A tyrosine on a helix, flanked by hydrophobic side chains and charged residues, marked the site on this target, a CarD C-terminal domain-containing protein from the Microgenomates group.

Target sequence: MYISNKTEIGTKLIEKGVVYEVFKILKQKLQDQDKEERIIHYKPYFKNVYNNTLICSIPESSILSCNLRTPASKEEIRELFFYLSVKSKKNKELDIDDASAILSLNNIRETAYVIRKYWKESLKKGIDFKKSKKDLLKKAIDMIIEEVALVTKTSPDGAREKITSALNSH

Starting nanobody (VHH): QVQLVESGGGLVQPGGSLRLSCVDSRSLSRYYLLNWYRQAPGKERELVAALDSYDDEFYADSVKGRFTISRDNAKNTVYLQMRDLKPEDTAVYYCNLRPRSTGRQTPWGQGTQVTVSS

Computed backbone of the complex, before any changes:
């Protein structure tokens, strides 16, 4: 288990494709317990006009149950790009319900599987590629952009360009 | 004690074949991605083959068509079958198995030496 015992200001957390940054930690005594608990406050790291004022808070003990995770490592992102850029020998189709379930896992590697399968299917089927799968492919790509941007130290637009380039390389 | 054990390397002539094995004491189902890396002297470690949990196979361009990755779940073993070996394939080969959770890395094993000499 690689859960840190201590969250710090500046810690990055990921959920549903959004990178958050912890900016404040307050101690609070729980009514039913004789000990203090740390309340972490976090906000979107990549700001835009729609999320500029968003602030979230939870007890530190709730991070995992709220499906928040730490970012992938540089090595894991390198492996992601290898995975996105090379052809596979098997082309089993991915059902839309299975793809949706996979995306709910909040796992960059599982999300990458959906991206690869639907990207390849979209190229094969062209205009016959279903709208529902096209929408899910777009969502899946959007779900990894900020994390890739964070780890590679580039903008979200730059990360999107890198991801698209990897997918087009073979 | 090493959690992953690579084996099957050796000295081989160009055009020869070797099969590498990587054994884990635990079920392979716990991993998202099964990787083979290699590292030649003075170079950075590079990913040469991968097998995902959906049995899709991936290869670096330098080994495509010559290497085959596979697994045997009953033996908790990942294989790398190498054919038509070339002097540039000379390296220490490592397996590295990635769990589904991000930010965690399985420790590197000792690796297995592959030497291709004319």
């Amino acid at each position: 288990m690689y859960i840190s015992n201590k969250t710090e200001i500046g810690t990055k957390l990921i959920e549903k494709g959004v990178v958050y940054e912890v900016f404040k930690i307050l101690k609070q005594k729980l009514q039913d317990q004789d000990k203090e608990e740390r309340i972490i406050h976090y906000k979107p790291y990549f700001k835009n006009v729609y999320n500029n004022t968003l602030i979230c808070s939870i007890p530190e003990s709730s991070i995992l149950s709220c499906n928040l995770r730490t970012p992938a490592s540089k090595e894991e992102i390198r492996e992601l790009f290898f995975y996105l850029s090379v052809k596979s020998k098997k082309n089993k189709e991915l059902d839309i319900d299975d793809a949706s379930a996979i995306l709910s896992l909040n796992n960059i590697r599982e999300t990458a599987y959906v991206i690869r399968k639907y990207w390849k299917e979209s190229l094969k089927k062209g205009i016959d590629f279903k709208k529902s799968k096209k929408d899910l492919l777009k969502k899946a790509i959007d779900m990894i952009i900020e994390e890739v941007a964070l780890v590679t130290k580039t903008s979200p637009d730059g990360a999107r360009e890198k991801i698209t380039s990897a997918l087009n390389s073979h | 004690q090493v959690q992953l054990v690579e084996s099957g390397g050796g000295l081989v002539q160009p055009g020869g074949s070797l099969r590498l094995s990587c054994v884990d004491s635990r079920s392979l189902s716990r991993y998202y991605l099964l990787n083979w890396y290699r590292q030649a002297p003075g170079k950075e470690r590079e990913l040469v083959a991968a097998l995902d949990s959906y049995d899709d196979e991936f290869y670096a361009d330098s080994v495509k068509g010559r290497f085959t990755i596979s697994r045997d779940n009953a033996k908790n073993t990942v294989y790398l079958q190498m054919r038509d070996l070339k002097p540039e394939d000379t390296a220490v080969y490592y397996c590295n198995l990635r769990p589904r959770s991000t930010g965690r890395q399985t420790p590197w094993g000792q690796g297995t030496q592959v030497t291709v000499s004319s």

All structures and binding outcomes here were computed, not measured. Numbering runs sequentially along each chain, without an antibody scheme. Each mutant was built on and compared with the template, the best design up to that point.

## Y59T

In CDR2, Tyr59 rested against target Lys89. The mutant's predicted affinity came out about even with the template's. Thr59 only grazed the target, but binder Glu57 gained a salt bridge to Lys89, possibly compensating. Tyr59 stayed.

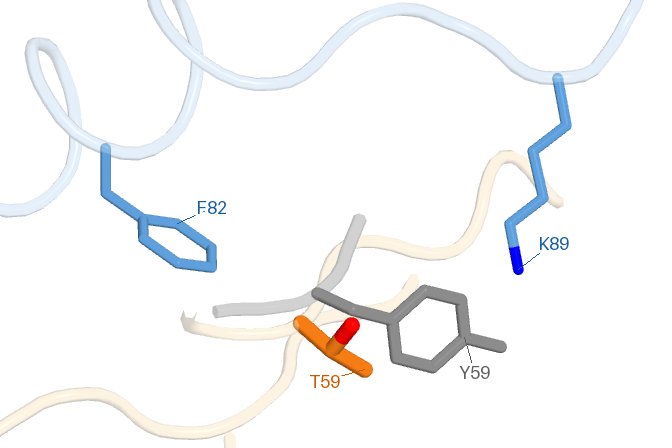
Y59T near target Phe82 and Lys89, with the old side chain gray, the new one orange and target residues blue. In every panel, a dashed line is a polar contact in that particular model; the text goes by what most predictions agree on, which may be fewer bonds.

## Y32F+R104L

Tyr32 in CDR1 lay against target Arg109 and Glu110, while Arg104 in CDR3 brushed target Tyr2 and Glu76. The computed call was better, and the mutant became the template. Phe32 additionally reached target Tyr83 and Tyr113; Leu104 remained peripheral. Added aromatic packing may have helped, though neither substitution was tested alone.

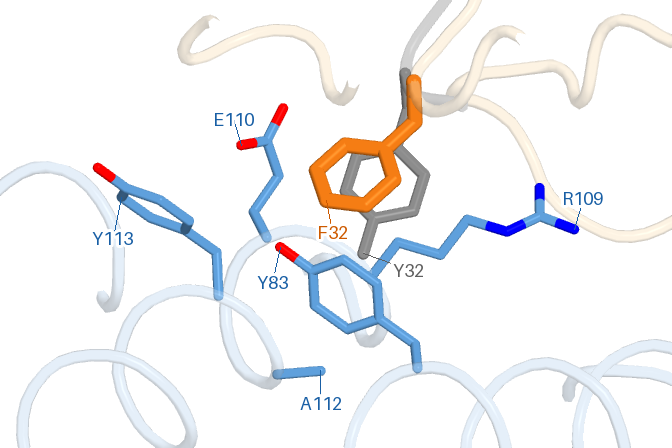
Y32F among target Tyr83, Arg109, Glu110 and Tyr113.

## E57Y+L104Y

Binder Glu57 skimmed the target's Lys87–Lys89 loop, and Leu104 skimmed target Glu76. Predicted binding moved downward, and the pair was dropped. Tyr57 leaned on Lys89, Tyr104 added little, and binder Asp56 gained hydrogen bonds but lost its salt bridge to target Lys117. Removing an acid beside lysines was one possible cost.

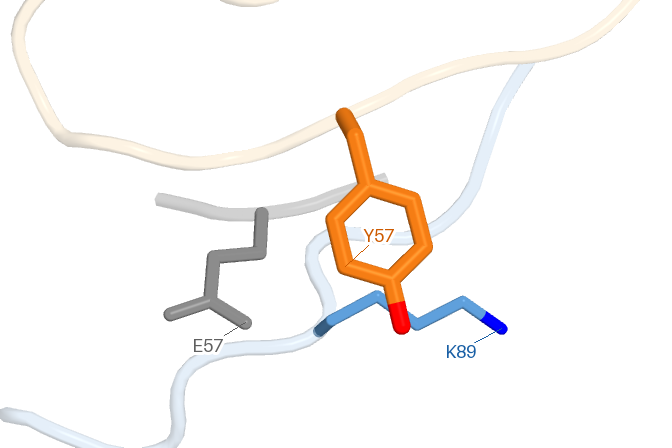
E57Y beside target Lys89.

## D55N+T102Y

Binder Asp55 grazed target Lys90, and Thr102 sat against target Ala72 and Glu76. Here the pair lowered predicted binding and was discarded. Asn55 made no lasting contact, whereas Tyr102 spread widely, hydrogen bonding to target Asn107 and the Ile108 backbone. Either the lost charge or the added bulk could have been responsible.

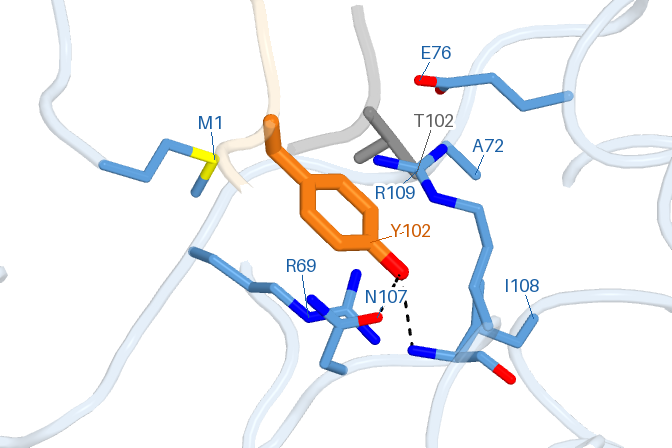
T102Y among target Met1, Arg69, Ala72, Asn107 and Ile108.

## D56L

Asp56 in CDR2 formed salt bridges with target Arg116 and Lys117. In this binder, D56L sharply reduced predicted binding and was rejected. The mutant could not be placed reliably on the target, plausibly because leucine offered those basic residues no partner.

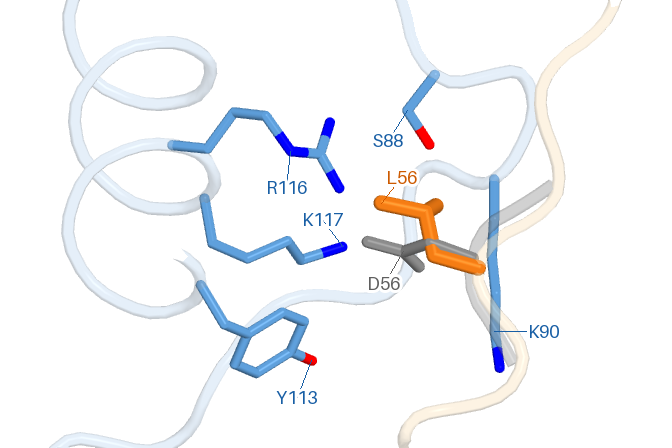
D56L laid onto the earlier design's pose, near target Ser88, Lys90, Arg116 and Lys117.

## F58L

Phe58 in CDR2 contacted target Tyr83, Val86, Lys87, Ser88 and Arg116. With F58L, the binder was predicted to bind far more tightly, and this became the template. Leu58 settled on target Phe82, Tyr83 and Val86, while framework Tyr37 and Leu47 gained contact with target Glu79. The smaller, branched side chain probably fitted this hydrophobic patch better, letting its neighbors close in.

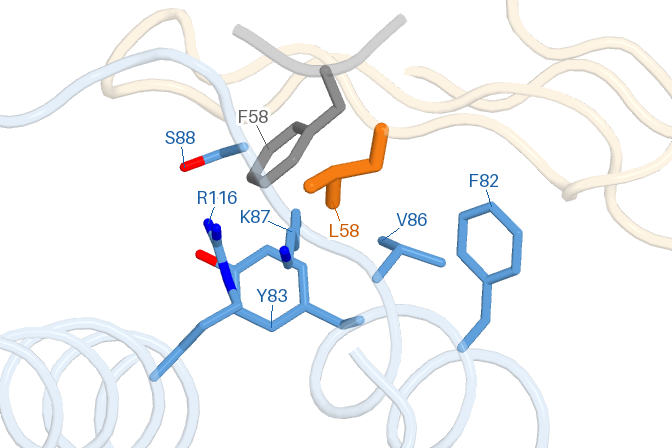
F58L against target Phe82, Tyr83, Val86 and Arg116.

## S101H

Ser101 in CDR3 hydrogen bonded through its backbone to target Arg109. Modelled affinity came out about level, so serine stayed. His101 merely brushed target Asn107 and Arg109, suggesting that the bond was dispensable.

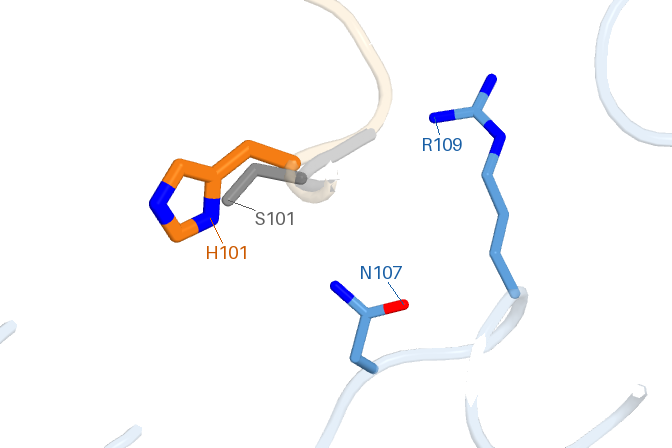
S101H near target Asn107 and Arg109.

## Y59I+R100H

Binder Tyr59 lightly touched target Phe82 and Val86; Arg100 made a backbone hydrogen bond to target Asn107 and a salt bridge to Glu110. The computed call was no real difference, and the template stood. Ile59 remained marginal, while His100 kept the backbone bond and hydrogen bonded to Glu110, apparently an adequate replacement for the charge pair.

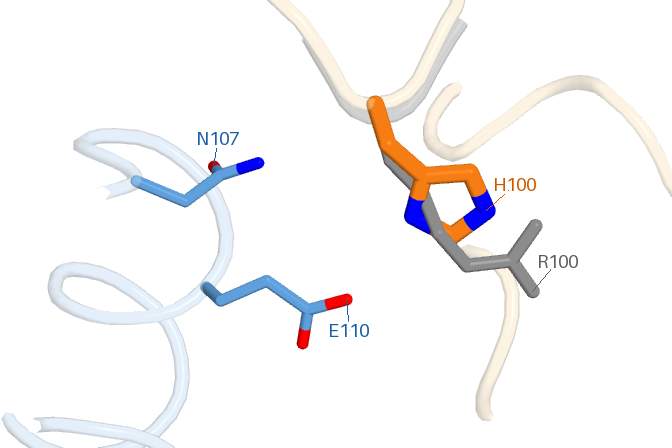
R100H beside target Asn107 and Glu110.

## D56L on the Leu58 template

Binder Asp56 now hydrogen bonded to target Ser88, lay against Lys90 and formed a salt bridge with Arg116. The predicted direction for binding was downward, so aspartate stayed. Leu56 touched target Tyr83 and Arg116, but nonpolar contact seemed a poor exchange for the polar bonds.

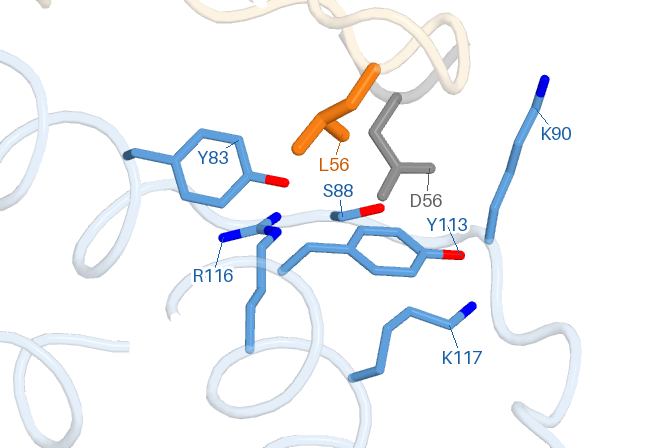
D56L among target Tyr83, Ser88, Lys90 and Arg116.

## S101E

Binder Ser101 used its backbone to hold target Arg109. Here S101E kept predicted binding roughly steady and was not adopted. Glu101 made the same bond without adding a salt bridge, again implying that this side chain mattered little.

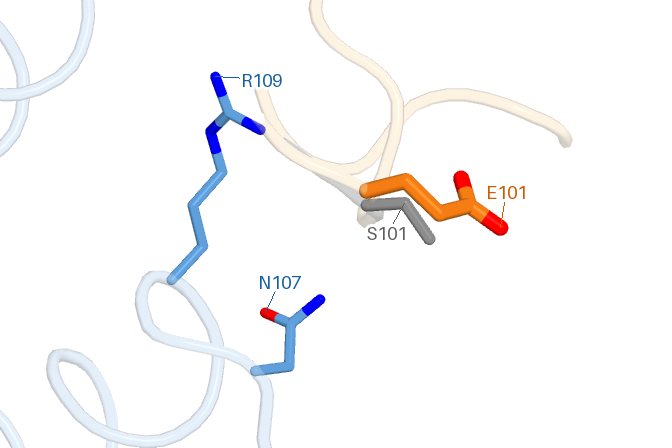
S101E near target Asn107 and Arg109.

## D52V

Asp52 in CDR2 pressed against target Tyr83, hydrogen bonded to it and paired with Arg116. In this binder, D52V greatly reduced expected binding and was set aside. No dependable binding arrangement emerged, probably because valine's side chain could not accept the tyrosine's hydrogen bond or offer a charge.

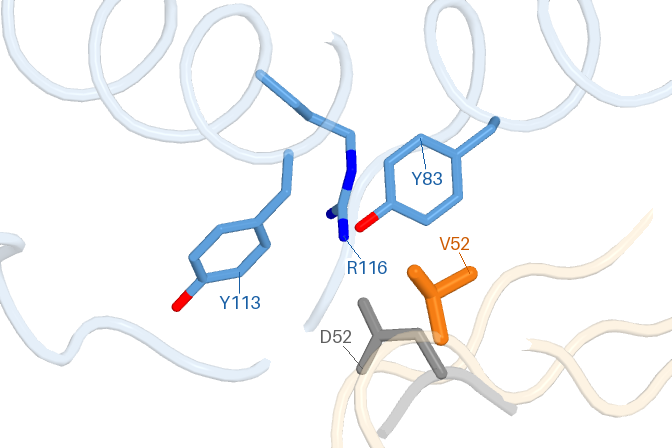
D52V laid onto the earlier design's pose, near target Tyr83, Tyr113 and Arg116.

## Q105F

Gln105 in CDR3 had no consistent contact with the target. With Q105F, the modelled binder appeared to hold about as tightly, and the template was unchanged. Phe105 also found no partner, so the position likely lay outside the interface.

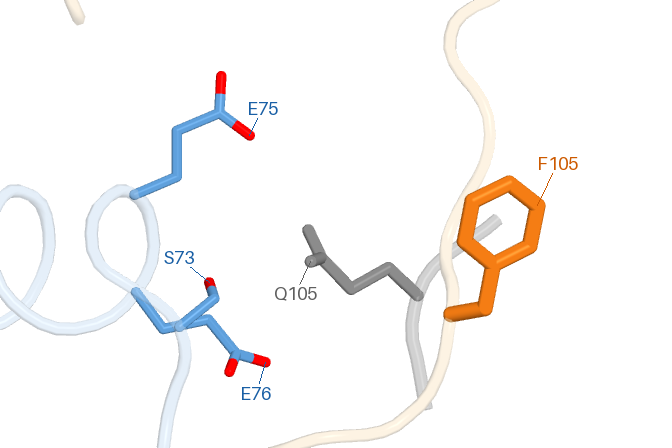
Q105F with target Ser73, Glu75 and Glu76.

## D52E

This substitution lengthened binder Asp52, the partner of target Tyr83 and Arg116, by one methylene. Predicted affinity came out far behind the template's, and Asp52 was retained. Glu52 kept both partners, but the binder shifted: its Phe32 and Leu33 left Tyr83, and its Asn35 lost a hydrogen bond to target Glu79. Charge alone seemed insufficient, with the extra reach apparently displacing CDR1.

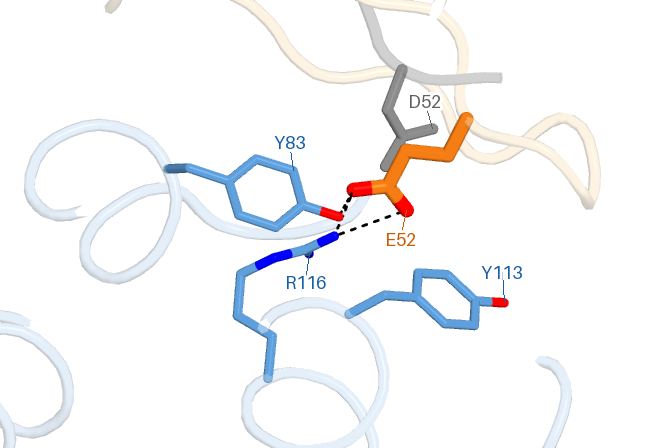
D52E beside target Tyr83, Tyr113 and Arg116.

## F32I+Y59P

Binder Phe32 lay against target Tyr83, Arg109 and Glu110, while Tyr59 skimmed target Phe82 and Val86. The computed call was about the same, and neither substitution was kept. Ile32 lost Tyr83, and Pro59 stayed marginal. New contacts elsewhere, including binder Tyr54 with target Ile102, may have compensated.

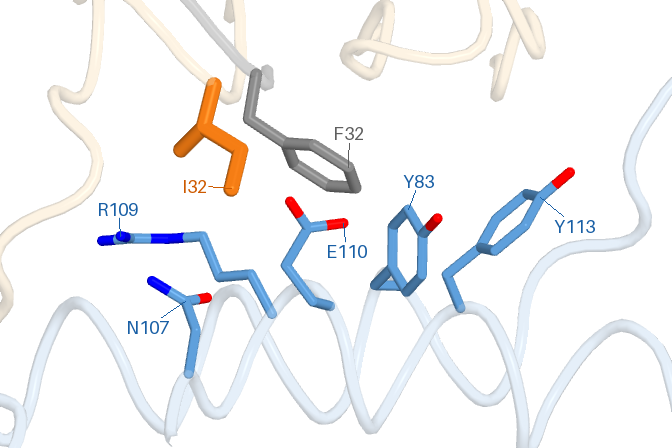
F32I among target Tyr83, Arg109, Glu110 and Tyr113.

## D56F+R98K

Binder Asp56 engaged target Ser88, Lys90 and Arg116; Arg98 in CDR3 formed salt bridges with target Glu75 and Glu79. Predicted binding went steeply downward, and the pair was rejected. The mutant had no trustworthy placement. Losing Asp56 was a plausible cause, given D56L, but lysine's share could not be separated.

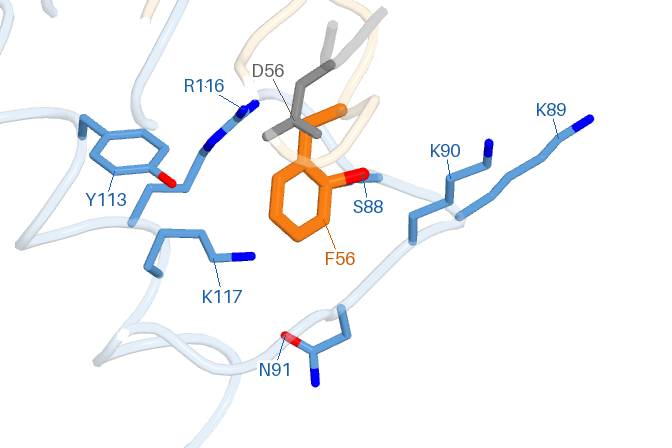
D56F near target Ser88, Lys90, Arg116 and Lys117.

## R98F

Besides bridging target Glu75 and Glu79, binder Arg98 lay against the like-charged target Arg109. Here R98F lowered predicted binding severely, so arginine stayed. Phe98 still touched Glu79 and Arg109, but losing the salt bridges probably outweighed any relief from repulsion.

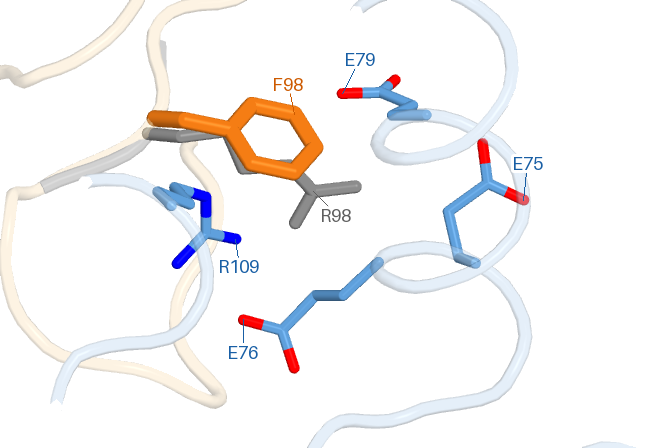
R98F among target Glu75, Glu76, Glu79 and Arg109.

## P99E

Pro99 in CDR3 made a backbone hydrogen bond to target Arg109. In this binder, P99E boosted predicted binding and was carried forward. Glu99 kept that bond, while binder Phe32, Leu33 and Arg98 gained packing against target Tyr113, Glu79 and Glu76, respectively, and binder Asp52 lost its salt bridge. Removing proline may have let the loop settle, since the glutamate itself added no contact.

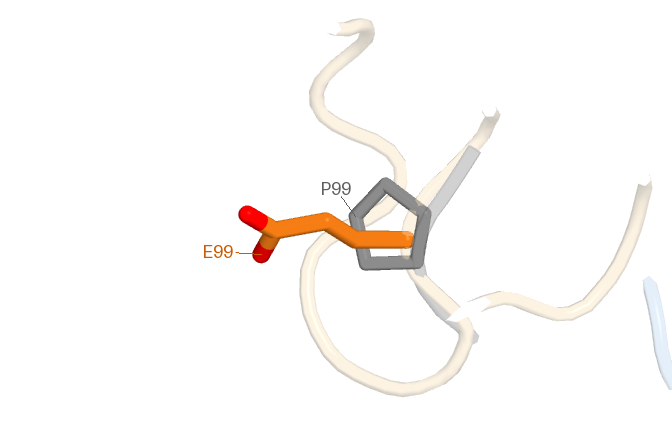
P99E, with no target residue close enough to be drawn.

## D55T

Binder Asp55 made only glancing contact with target Lys90. With D55T, the binder was predicted to bind less tightly, and the substitution was dropped. Thr55 did hydrogen bond to Lys90, but a negative charge near this lysine-rich loop may have been worth more, consistent with the mutant containing D55N.

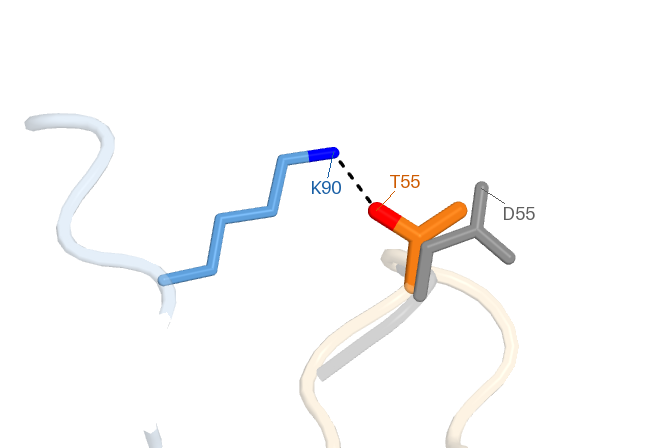
D55T beside target Lys90.

## The final design and the target's preferences

The best design carried Y32F+F58L+P99E+R104L and was predicted to bind far better than the starting nanobody, with a confidently modelled interface.

Final sequence: QVQLVESGGGLVQPGGSLRLSCVDSRSLSRYFLLNWYRQAPGKERELVAALDSYDDELYADSVKGRFTISRDNAKNTVYLQMRDLKPEDTAVYYCNLRERSTGLQTPWGQGTQVTVSS

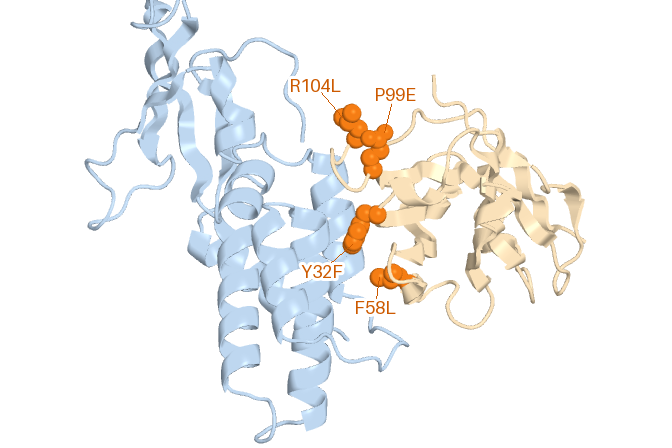
The final complex, with the target pale blue, the binder pale orange and side chains that differ from the start as orange spheres.

The predictions favored three charged anchors on the binder: a short acid at 52 to hydrogen bond with target Tyr83, aspartate at 56 for target Ser88 and Arg116, and arginine at 98 for target Glu79. They also favored keeping binder Asp55 near target Lys90.

For the target's Phe82, Tyr83 and Val86 patch, they strongly preferred leucine to phenylalanine at binder position 58. A hydrophobic residue at 32 suited the surface around target Arg109 and Glu110, though it was only tested in pairs, and glutamate outperformed proline at 99. Binder positions 59, 100, 101 and 105 tolerated the substitutions tried without benefiting.

The predictions argued against making the charged anchors hydrophobic, lengthening the acid at 52, or giving up negative charge beside the target's lysine-rich loop for an extra contact.